Substitutions in a minibinder against a Stenotrophomonas transcriptional regulator

An arginine-rich surface presents a binder with several chemistries at once: positive charges, hydrogen-bond donors and the aliphatic stems that carry them. Such a site, interspersed with acidic, polar and small nonpolar side chains, was the problem posed by a transcriptional regulator from Stenotrophomonas, possibly represented here by a single domain. All structures and binding effects were computed, not measured, and may be mistaken.

Target sequence: MPSQLAQPSTRQRFGNRLQVARKAMGLTQQQLGTRIGLEIDVAATRINRYERGVHDPDSETAQRLAKELGLPLAYLYSDNDILAEAILTFAKLPLESQEEALSLLKSLVNRQPGDKSPE

Starting binder, 71 residues: NDLEYVKEADELFKLLMRDDEELEDEVIKELSKEIKELFKKGGKAMKKSKYYKEIKRFLKDINEDDEEEAQ

Predicted structure:
């Protein structure tokens, strides 16, 4: 398939990450939907539509999904897989380690092109 | 007849899966129920649906509890 035509949309990325996290917790679409407060008769279909990228949850629903799955909300919305992984990994660190990681990231930004020596 | 079930299932699935369509709970519930019933009634004729694989996957996904033991 042509890579341009196969590139997932923002909604598809959100939905794919949602699905992966849900399955990692061993939850059905029905179970996830009821846990975030959706009515039992529509819960599975609403989660299905989110995972397929058909419909965006509103911000409150997206927050409930992230909370239930133990994920940073920003992870679900990242358009860059490397960034998404970085967000997820960073969120798992205790505060002191987060501060150290941030300092390292800032030092890498300061080495960017424009006449700087590699490190 | 079986082809009418296929046509109706396709139309309802297309409505349920319209891009960026916000649907009320009662609409979601009724569409899901009717698509499931039409898919059963259409039987083998459902393979003529342009959405056959998508409808089949949809129905499998939302009824996953039926394949796993209830908690």
């Amino acid at each position: 398939m042509p890579s341009q035509l196969a590139q997932p949309s923002t909604r598809q990325r959100f939905g794919n990450r949602l699905q992966v996290a849900r399955k990692a917790m061993g939850l059905t679409q029905q179970q996830l939907g009821t846990r975030i407060g959706l009515e039992i008769d529509v819960a599975a279909t609403r989660i299905n539509r989110y995972e397929r990228g058909v419909h965006d949850p509103d911000s409150e629903t997206a927050q409930r999904l992230a909370k239930e799955l133990g994920l940073p909300l920003a992870y679900l919305y990242s358009d860059n897989d490397i960034l998404a992984e970085a967000i997820l990994t960073f969120a798992k660190l205790p505060l002191e380690s987060q501060e150290e990681a941030l300092s390292l990231l800032k030092s890498l930004v300061n080495r960017q092109p424009g006449d700087k020596s590699p490190e | 007849n079986d082809l009418e079930y296929v046509k109706e299932a396709d139309e309802l699935f297309k409505l349920l899966m319209r891009d960026d369509e916000e649907l009320e709970d009662e609409v979601i519930k009724e569409l899901s129920k009717e698509i499931k019933e039409l898919f059963k009634k259409g039987g083998k004729a459902m393979k003529k649906s342009k959405y056959y694989k998508e409808i089949k996957r949809f129905l499998k996904d939302i009824n996953e509890d039926d394949e796993e033991e209830a908690q």

In the starting model, the binder's first helix and following loop met target Arg11, Thr45, Arg46, Arg49, Arg52, Val54 and His55. Its second helix lay against target Asp41 through Arg49, and its fourth reached target Arg22, Thr28, Ala44, Thr45 and Asn48. Substitutions, all in the binder, were each time made in the best design so far.

1. In the R18K/K29M variant, predicted recognition of the target improved over the starting design. Binder Met29, in the second helix, kept the packing of lysine against target Asp41 but gave up its salt bridge. Loop position 18 only grazed target Arg49 and Val54 with either residue, and binder Glu54 gained a backbone hydrogen bond to target Arg52. The salt bridge appeared dispensable, perhaps because exposed ion pairs compete with water. Both substitutions were carried forward.

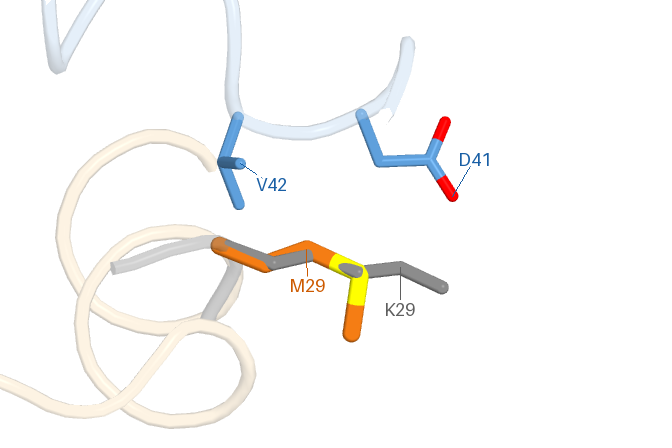
K29M beside target Asp41 and Val42, with the old side chain gray, the new one orange and target residues blue. Only one of the repeated predictions is pictured each time, with dashes for its possible hydrogen bonds; the description keeps to bonds found in a majority of the models.

2. For K18Y/I62H, the computation gave much weaker binding than for the best design so far. No reliable pose emerged. Binder Ile62, in the fourth helix, had packed against target Ala44 and Asn48, whereas Lys18 had been peripheral. A polar imidazole may have suited that small patch poorly, although the tyrosine could also have contributed. Neither was kept.

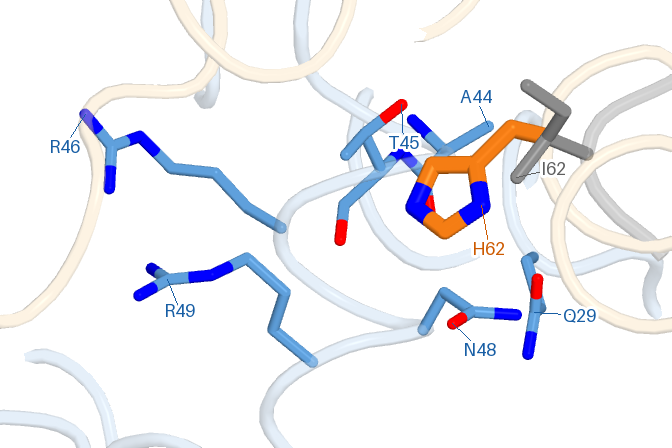
I62H laid onto the earlier design's pose, with target Gln29, Ala44, Thr45, Arg46, Asn48 and Arg49.

3. The pair M29F/R57Q was predicted to outperform the best design so far. Binder Phe29 packed against target Asp41 as methionine had, now with a broader, more rigid surface. In the fourth helix, Gln57 replaced a positive charge near target Arg52 with a neutral amide that made little contact. Better packing, relief of repulsion or both could have been responsible. Both substitutions were carried forward.

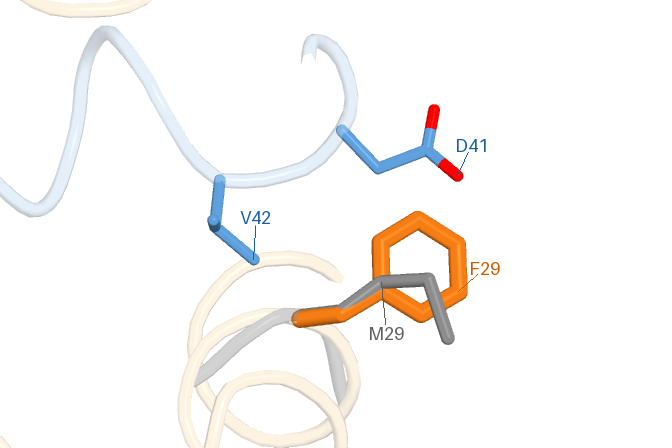
M29F with target Asp41 and Val42.

4. Predicted affinity after D25L/E54W stood far below that of the best design so far. The complex could not be modelled with confidence. Binder Asp25, in the second helix, had packed on target Val42 and formed a salt bridge with Arg46, a pairing leucine cannot supply. Binder Glu54 had made a backbone hydrogen bond to target Arg52, and bulky tryptophan may have disturbed that region. The pair was discarded.

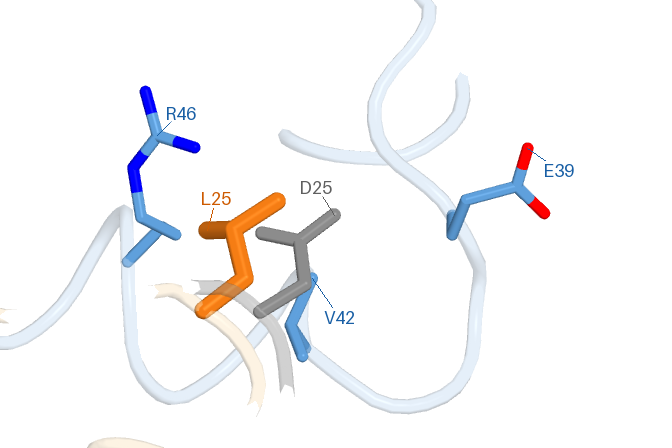
D25L with target Glu39, Val42 and Arg46.

5. In the F29K/Q57R variant, predicted recognition was poorer than in the best design so far. Binder Lys29 recovered the salt bridge to target Asp41, but Arg57 again placed like charge near target Arg52, and binder Ile28 lost its packing on target Arg49. The ion pair apparently did not compensate for the other changes. Phe29 and Gln57 were retained.

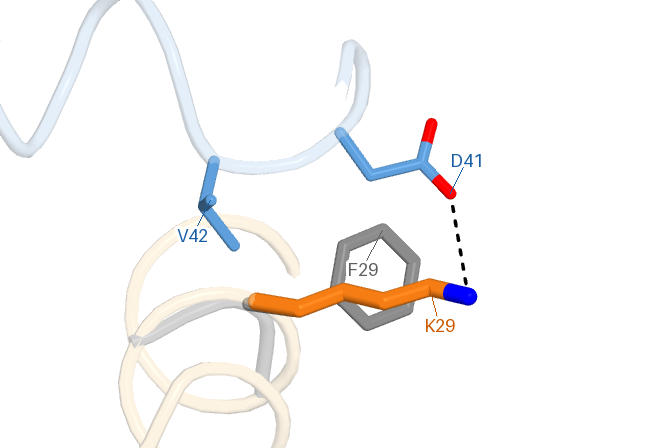
F29K with target Asp41 and Val42.

6. Much weaker binding was computed for F29N/I62S than for the best design so far. The binder had no dependable placement. Small polar side chains had replaced both Phe29, which packed on target Asp41, and Ile62, which packed on target Ala44 and Asn48. Loss of nonpolar surface from two helices at once was a plausible cause, and neither substitution was kept.

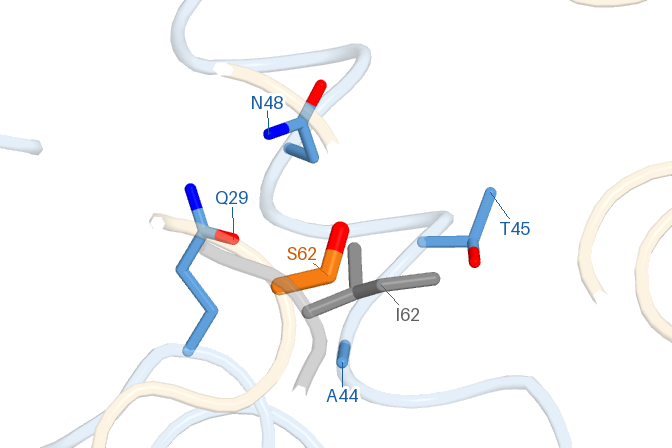
I62S with target Gln29, Ala44, Thr45 and Asn48.

7. D19S/E24P was predicted to surpass the best design so far. In the binder loop, position 19 exchanged a salt bridge with target Arg11 for a backbone hydrogen bond to Arg49, while Pro24, like glutamate, only brushed target Arg46. Binder Met17 gained packing on target Arg49, and Asp20 traded its backbone bond with target Val54 for a hydrogen bond to His55. Binder Glu54 lost its bond to target Arg52. The loop seemed to have reseated, possibly stiffened by proline just before the second helix. Both substitutions were carried forward.

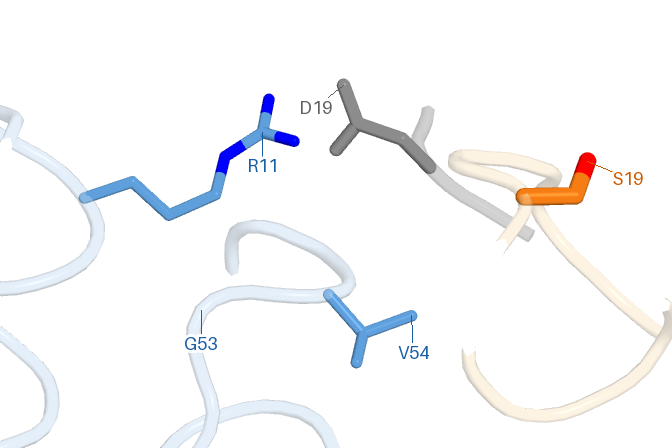
D19S with target Arg11, Gly53 and Val54.

8. After P24V/I28A, modelled affinity fell far below that of the best design so far. Binder Ile28, in the second helix, had packed against target Val42, Thr45 and Arg49; alanine scarcely reached the latter two, and Val24 made no persistent contact. Binder Leu16, Met17 and Asp20 also lost contacts with target Thr45, Arg49 and His55, respectively. Truncating a central side chain, perhaps aided by loss of the proline, appeared to loosen its surroundings. The pair was discarded.

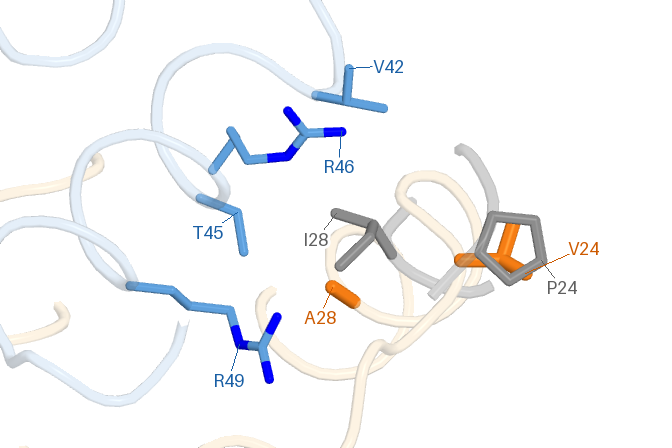
I28A and P24V with target Val42, Thr45, Arg46 and Arg49.

9. Recognition by the P24D/F29K variant was predicted to be far poorer than by the best design so far. Binder Asp24 remained marginal to target Arg46, forming no ion pair, while Lys29 packed on target Asp41 and restored that salt bridge. These contacts did not explain so large a decline. Lost proline rigidity or aromatic surface may have mattered, and both earlier residues were retained.

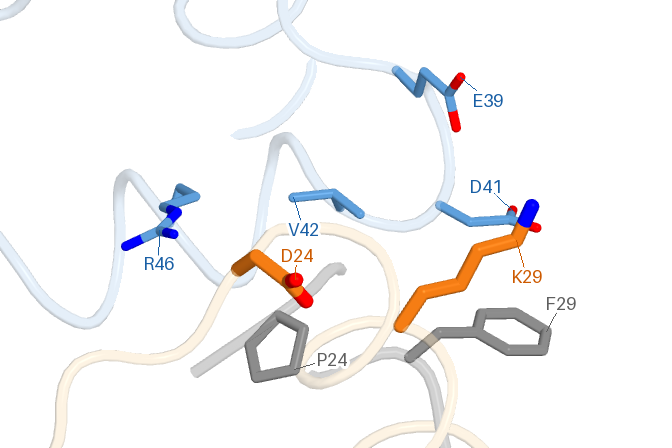
F29K and P24D with target Glu39, Asp41, Val42 and Arg46.

10. Computed binding for I28Y/I62N was much weaker than for the best design so far. No convincing pose was obtained. Tyrosine may have been too large for the space that binder Ile28 filled among target Val42, Thr45 and Arg49, and asparagine too polar to replace Ile62 against target Ala44 and Asn48. Their effects could not be separated, and neither was kept.

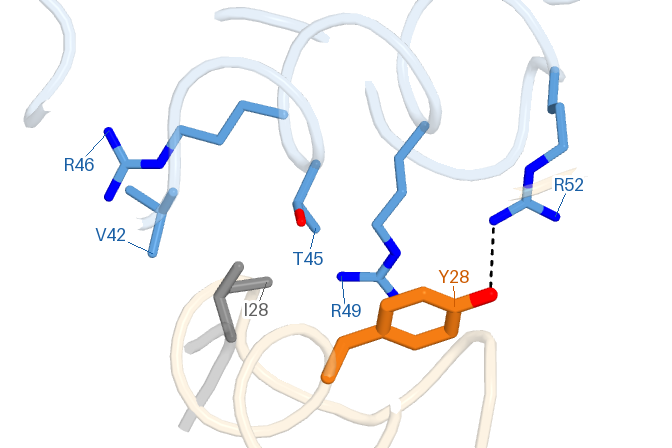
I28Y with target Val42, Thr45, Arg46, Arg49 and Arg52.

11. The pair S19D/E21D was predicted to underperform the best design so far. Both loop positions lost their backbone hydrogen bonds to target Arg49: binder Asp19 returned to its salt bridge with target Arg11, and Asp21 only skirted target His55. Binder Met17 no longer packed on target Arg49, and Asp20 lost its bond to target His55. The loop seemed better served by engaging Arg49 than by another ion pair, and the variant was set aside.

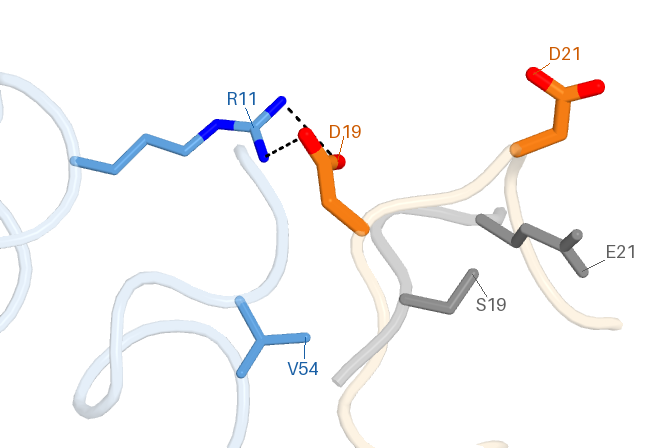
S19D and E21D with target Arg11 and Val54.

12. Expected affinity after L16N/D20T stood far below that of the best design so far. The binder could not be placed reliably. Its first-helix Leu16 had packed on target Thr45 and made a backbone hydrogen bond to Arg49, while its loop Asp20 had paired with target Arg11 and bonded to His55. Asparagine offered less nonpolar surface and threonine no charge, so either could have been responsible. Both were discarded.

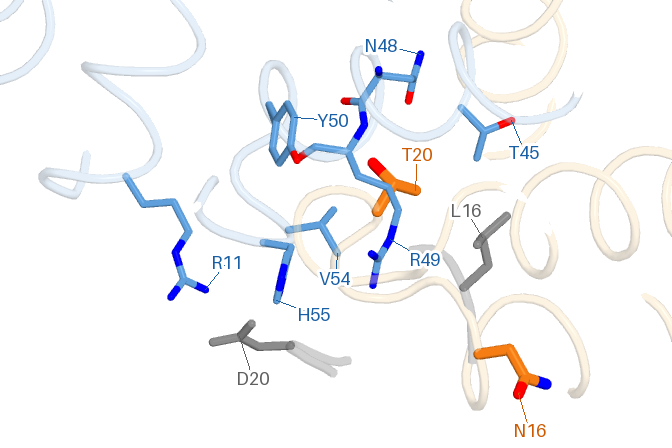
D20T and L16N laid onto the earlier design's pose, with target Arg11, Thr45, Asn48, Arg49, Tyr50, Val54 and His55.

13. In the I28S/S32A variant, predicted recognition was far poorer than in the best design so far. Both second-helix positions retained only glancing contact with target Thr45, having lost the isoleucine packing and the serine hydrogen bond. Binder Phe58, Leu23 and Asp20 lost contacts with target Thr45, Arg46 and His55, respectively. New hydrogen bonds from binder Ser19 to target Arg11 and from binder Asp20 to the target Val54 backbone apparently could not offset the weakened center. Neither substitution was kept.

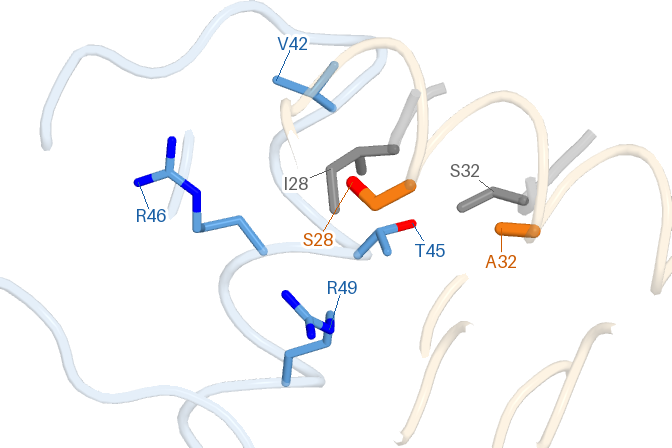
I28S and S32A with target Val42, Thr45, Arg46 and Arg49.

14. Weaker binding was computed for E21D/F58L than for the best design so far. Binder Asp21 kept the backbone bond to target Arg49, but Leu58 packed only on target Asn48, where phenylalanine had also covered Thr45. Further along the fourth helix, Asp61 gained a hydrogen bond to target Asn48, Ile62 lost its packing there, and Asp65 left target Thr28. The smaller side chain may have let this helix shift, though its effect was not isolated. The pair was discarded.

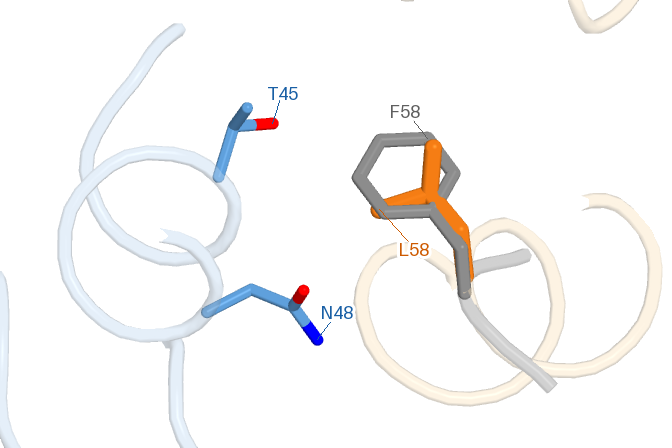
F58L with target Thr45 and Asn48.

15. L23H/I28M was predicted to fall far short of the best design so far. It yielded no trustworthy pose. Binder Leu23, in the loop, had made a backbone hydrogen bond to target Arg46 and, like Ile28, packed on Arg49. Histidine was more polar, and methionine, though nonpolar, lacked the branched shape of isoleucine; either might have fitted the arginine poorly. Neither was kept.

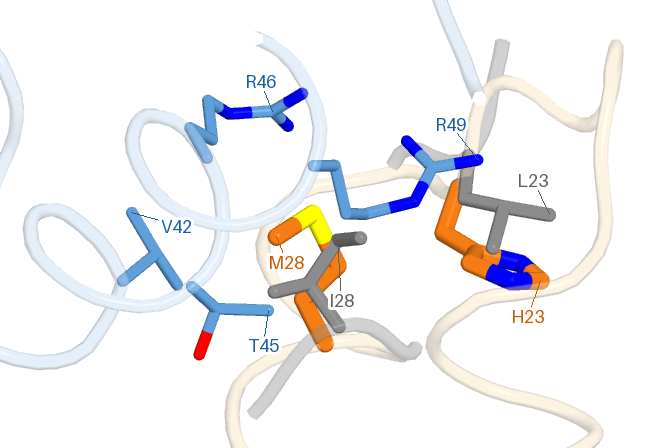
I28M and L23H with target Val42, Thr45, Arg46 and Arg49.

16. Predicted affinity after M17L/E22K lay far below that of the best design so far. Binder Met17, in the first helix, had packed across target Arg49, Arg52 and Val54, whereas leucine only grazed Arg52. In the loop, Lys22 lost the packing of glutamate on target His55. The reach of methionine may have been needed, and the charge reversal probably suited this basic surface poorly. Both were discarded.

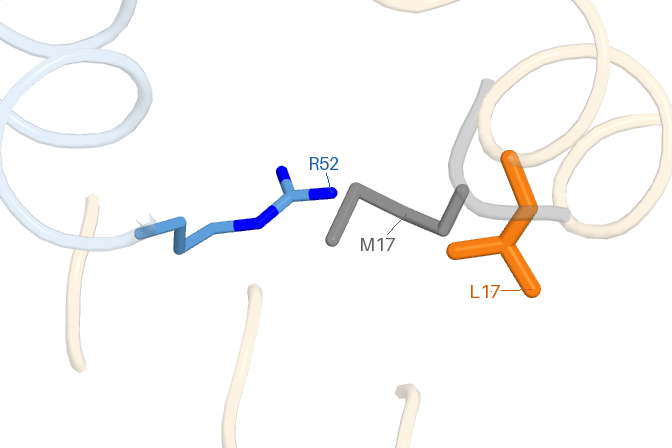
M17L near target Arg52, with the old binder laid onto the new pose.

17. The L3E/S19D variant showed poorer predicted recognition than the best design so far. Binder position 3, in the first helix, made no lasting target contact with either residue. Asp19 again traded the backbone bond to target Arg49 for a salt bridge with Arg11, and the binder's Met17 and Asp20 again lost their respective contacts with target Arg49 and His55. This repetition of design 11 implicated Asp19, although L3E could have affected the fold. The variant was set aside.

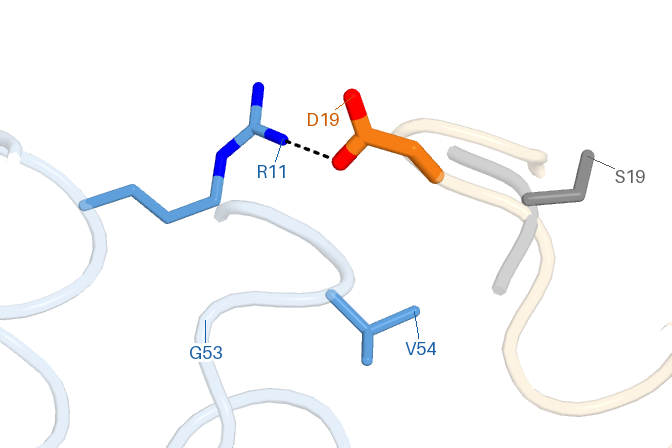
S19D with target Arg11, Gly53 and Val54.

18. For D20E/D61Q, computed binding was much weaker than for the best design so far. The pose was left uncertain. Binder Asp20 had engaged target Arg11 and His55, while fourth-helix Asp61 had lain only loosely near target Gln29 and Asn48. Glutamate preserved the charge, but its extra methylene may have misplaced the carboxylate; neutralizing position 61 could also have contributed. Neither was kept.

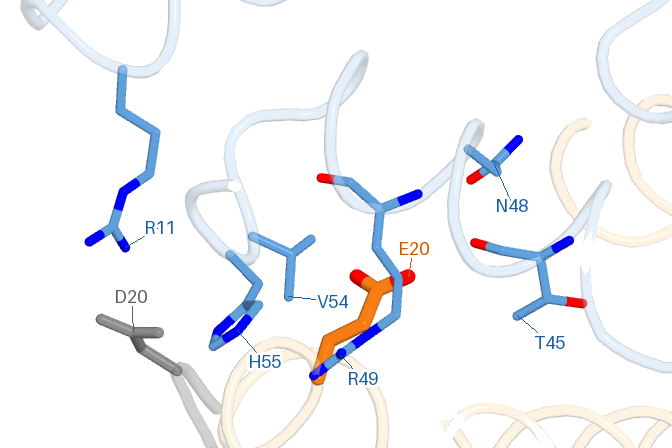
D20E laid onto the earlier design's pose, with target Arg11, Thr45, Asn48, Arg49, Val54 and His55.

19. The pair L15F/S19G was predicted to underperform the best design so far. Binder position 15, in the first helix, had no stable target contact before or after. Gly19 lost the backbone bond to target Arg49, binder Asp20 lost its bond to target His55, and binder Lys18 came near the like charge of target Arg52. Glycine may have made the loop too flexible, suggesting that serine offered more than the absence of charge. Both were discarded.

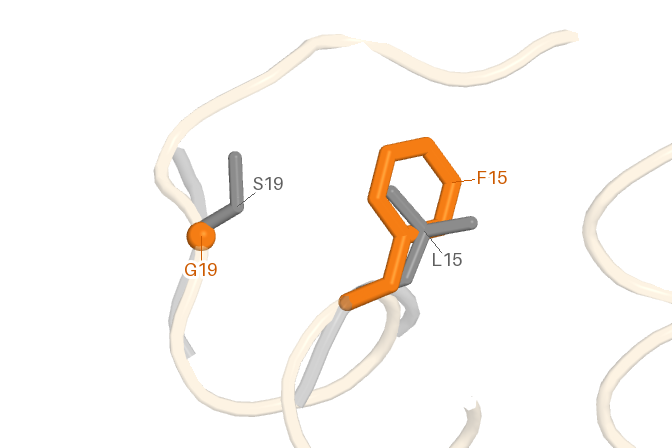
S19G and L15F, with no target residue close enough to be drawn.

Design 7 was the best overall, carrying R18K/D19S/E24P/K29F/R57Q relative to the start. It had a confidently modelled interface and was predicted to bind far better than the starting design.

Final sequence: NDLEYVKEADELFKLLMKSDEELPDEVIFELSKEIKELFKKGGKAMKKSKYYKEIKQFLKDINEDDEEEAQ

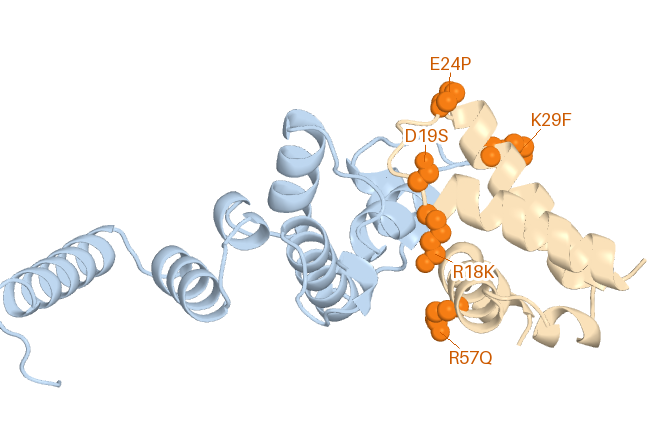
The final complex, with the target pale blue, the binder pale orange and side chains that differ from the start as orange spheres.

Because substitutions came in pairs, preferences at single positions remained inferences. The predictions favored close nonpolar packing around target Thr45 and Arg49, supplied by binder Leu16, long and flexible Met17, Leu23, branched Ile28 and aromatic Phe58, with the Ser32 hydroxyl bonded to Thr45. On the flanks, they favored nonpolar binder Ile62 against target Ala44 and Asn48, and phenylalanine at binder position 29 against target Asp41. In the loop, they favored Ser19 and Pro24, with backbone hydrogen bonds to target Arg49 and Arg46. Short carboxylates were favored at binder position 20, facing target Arg11 and His55, and at 25, facing target Arg46.

The predictions disfavored designs that shrank, enlarged or reshaped binder Ile28, made position 62 polar, or put positive charge at 22 or 57. They also disfavored those that restored salt bridges through binder Asp19 or Lys29: on this arginine-rich surface, a few well-placed acids with close packing and backbone hydrogen bonds fared better than additional ion pairs.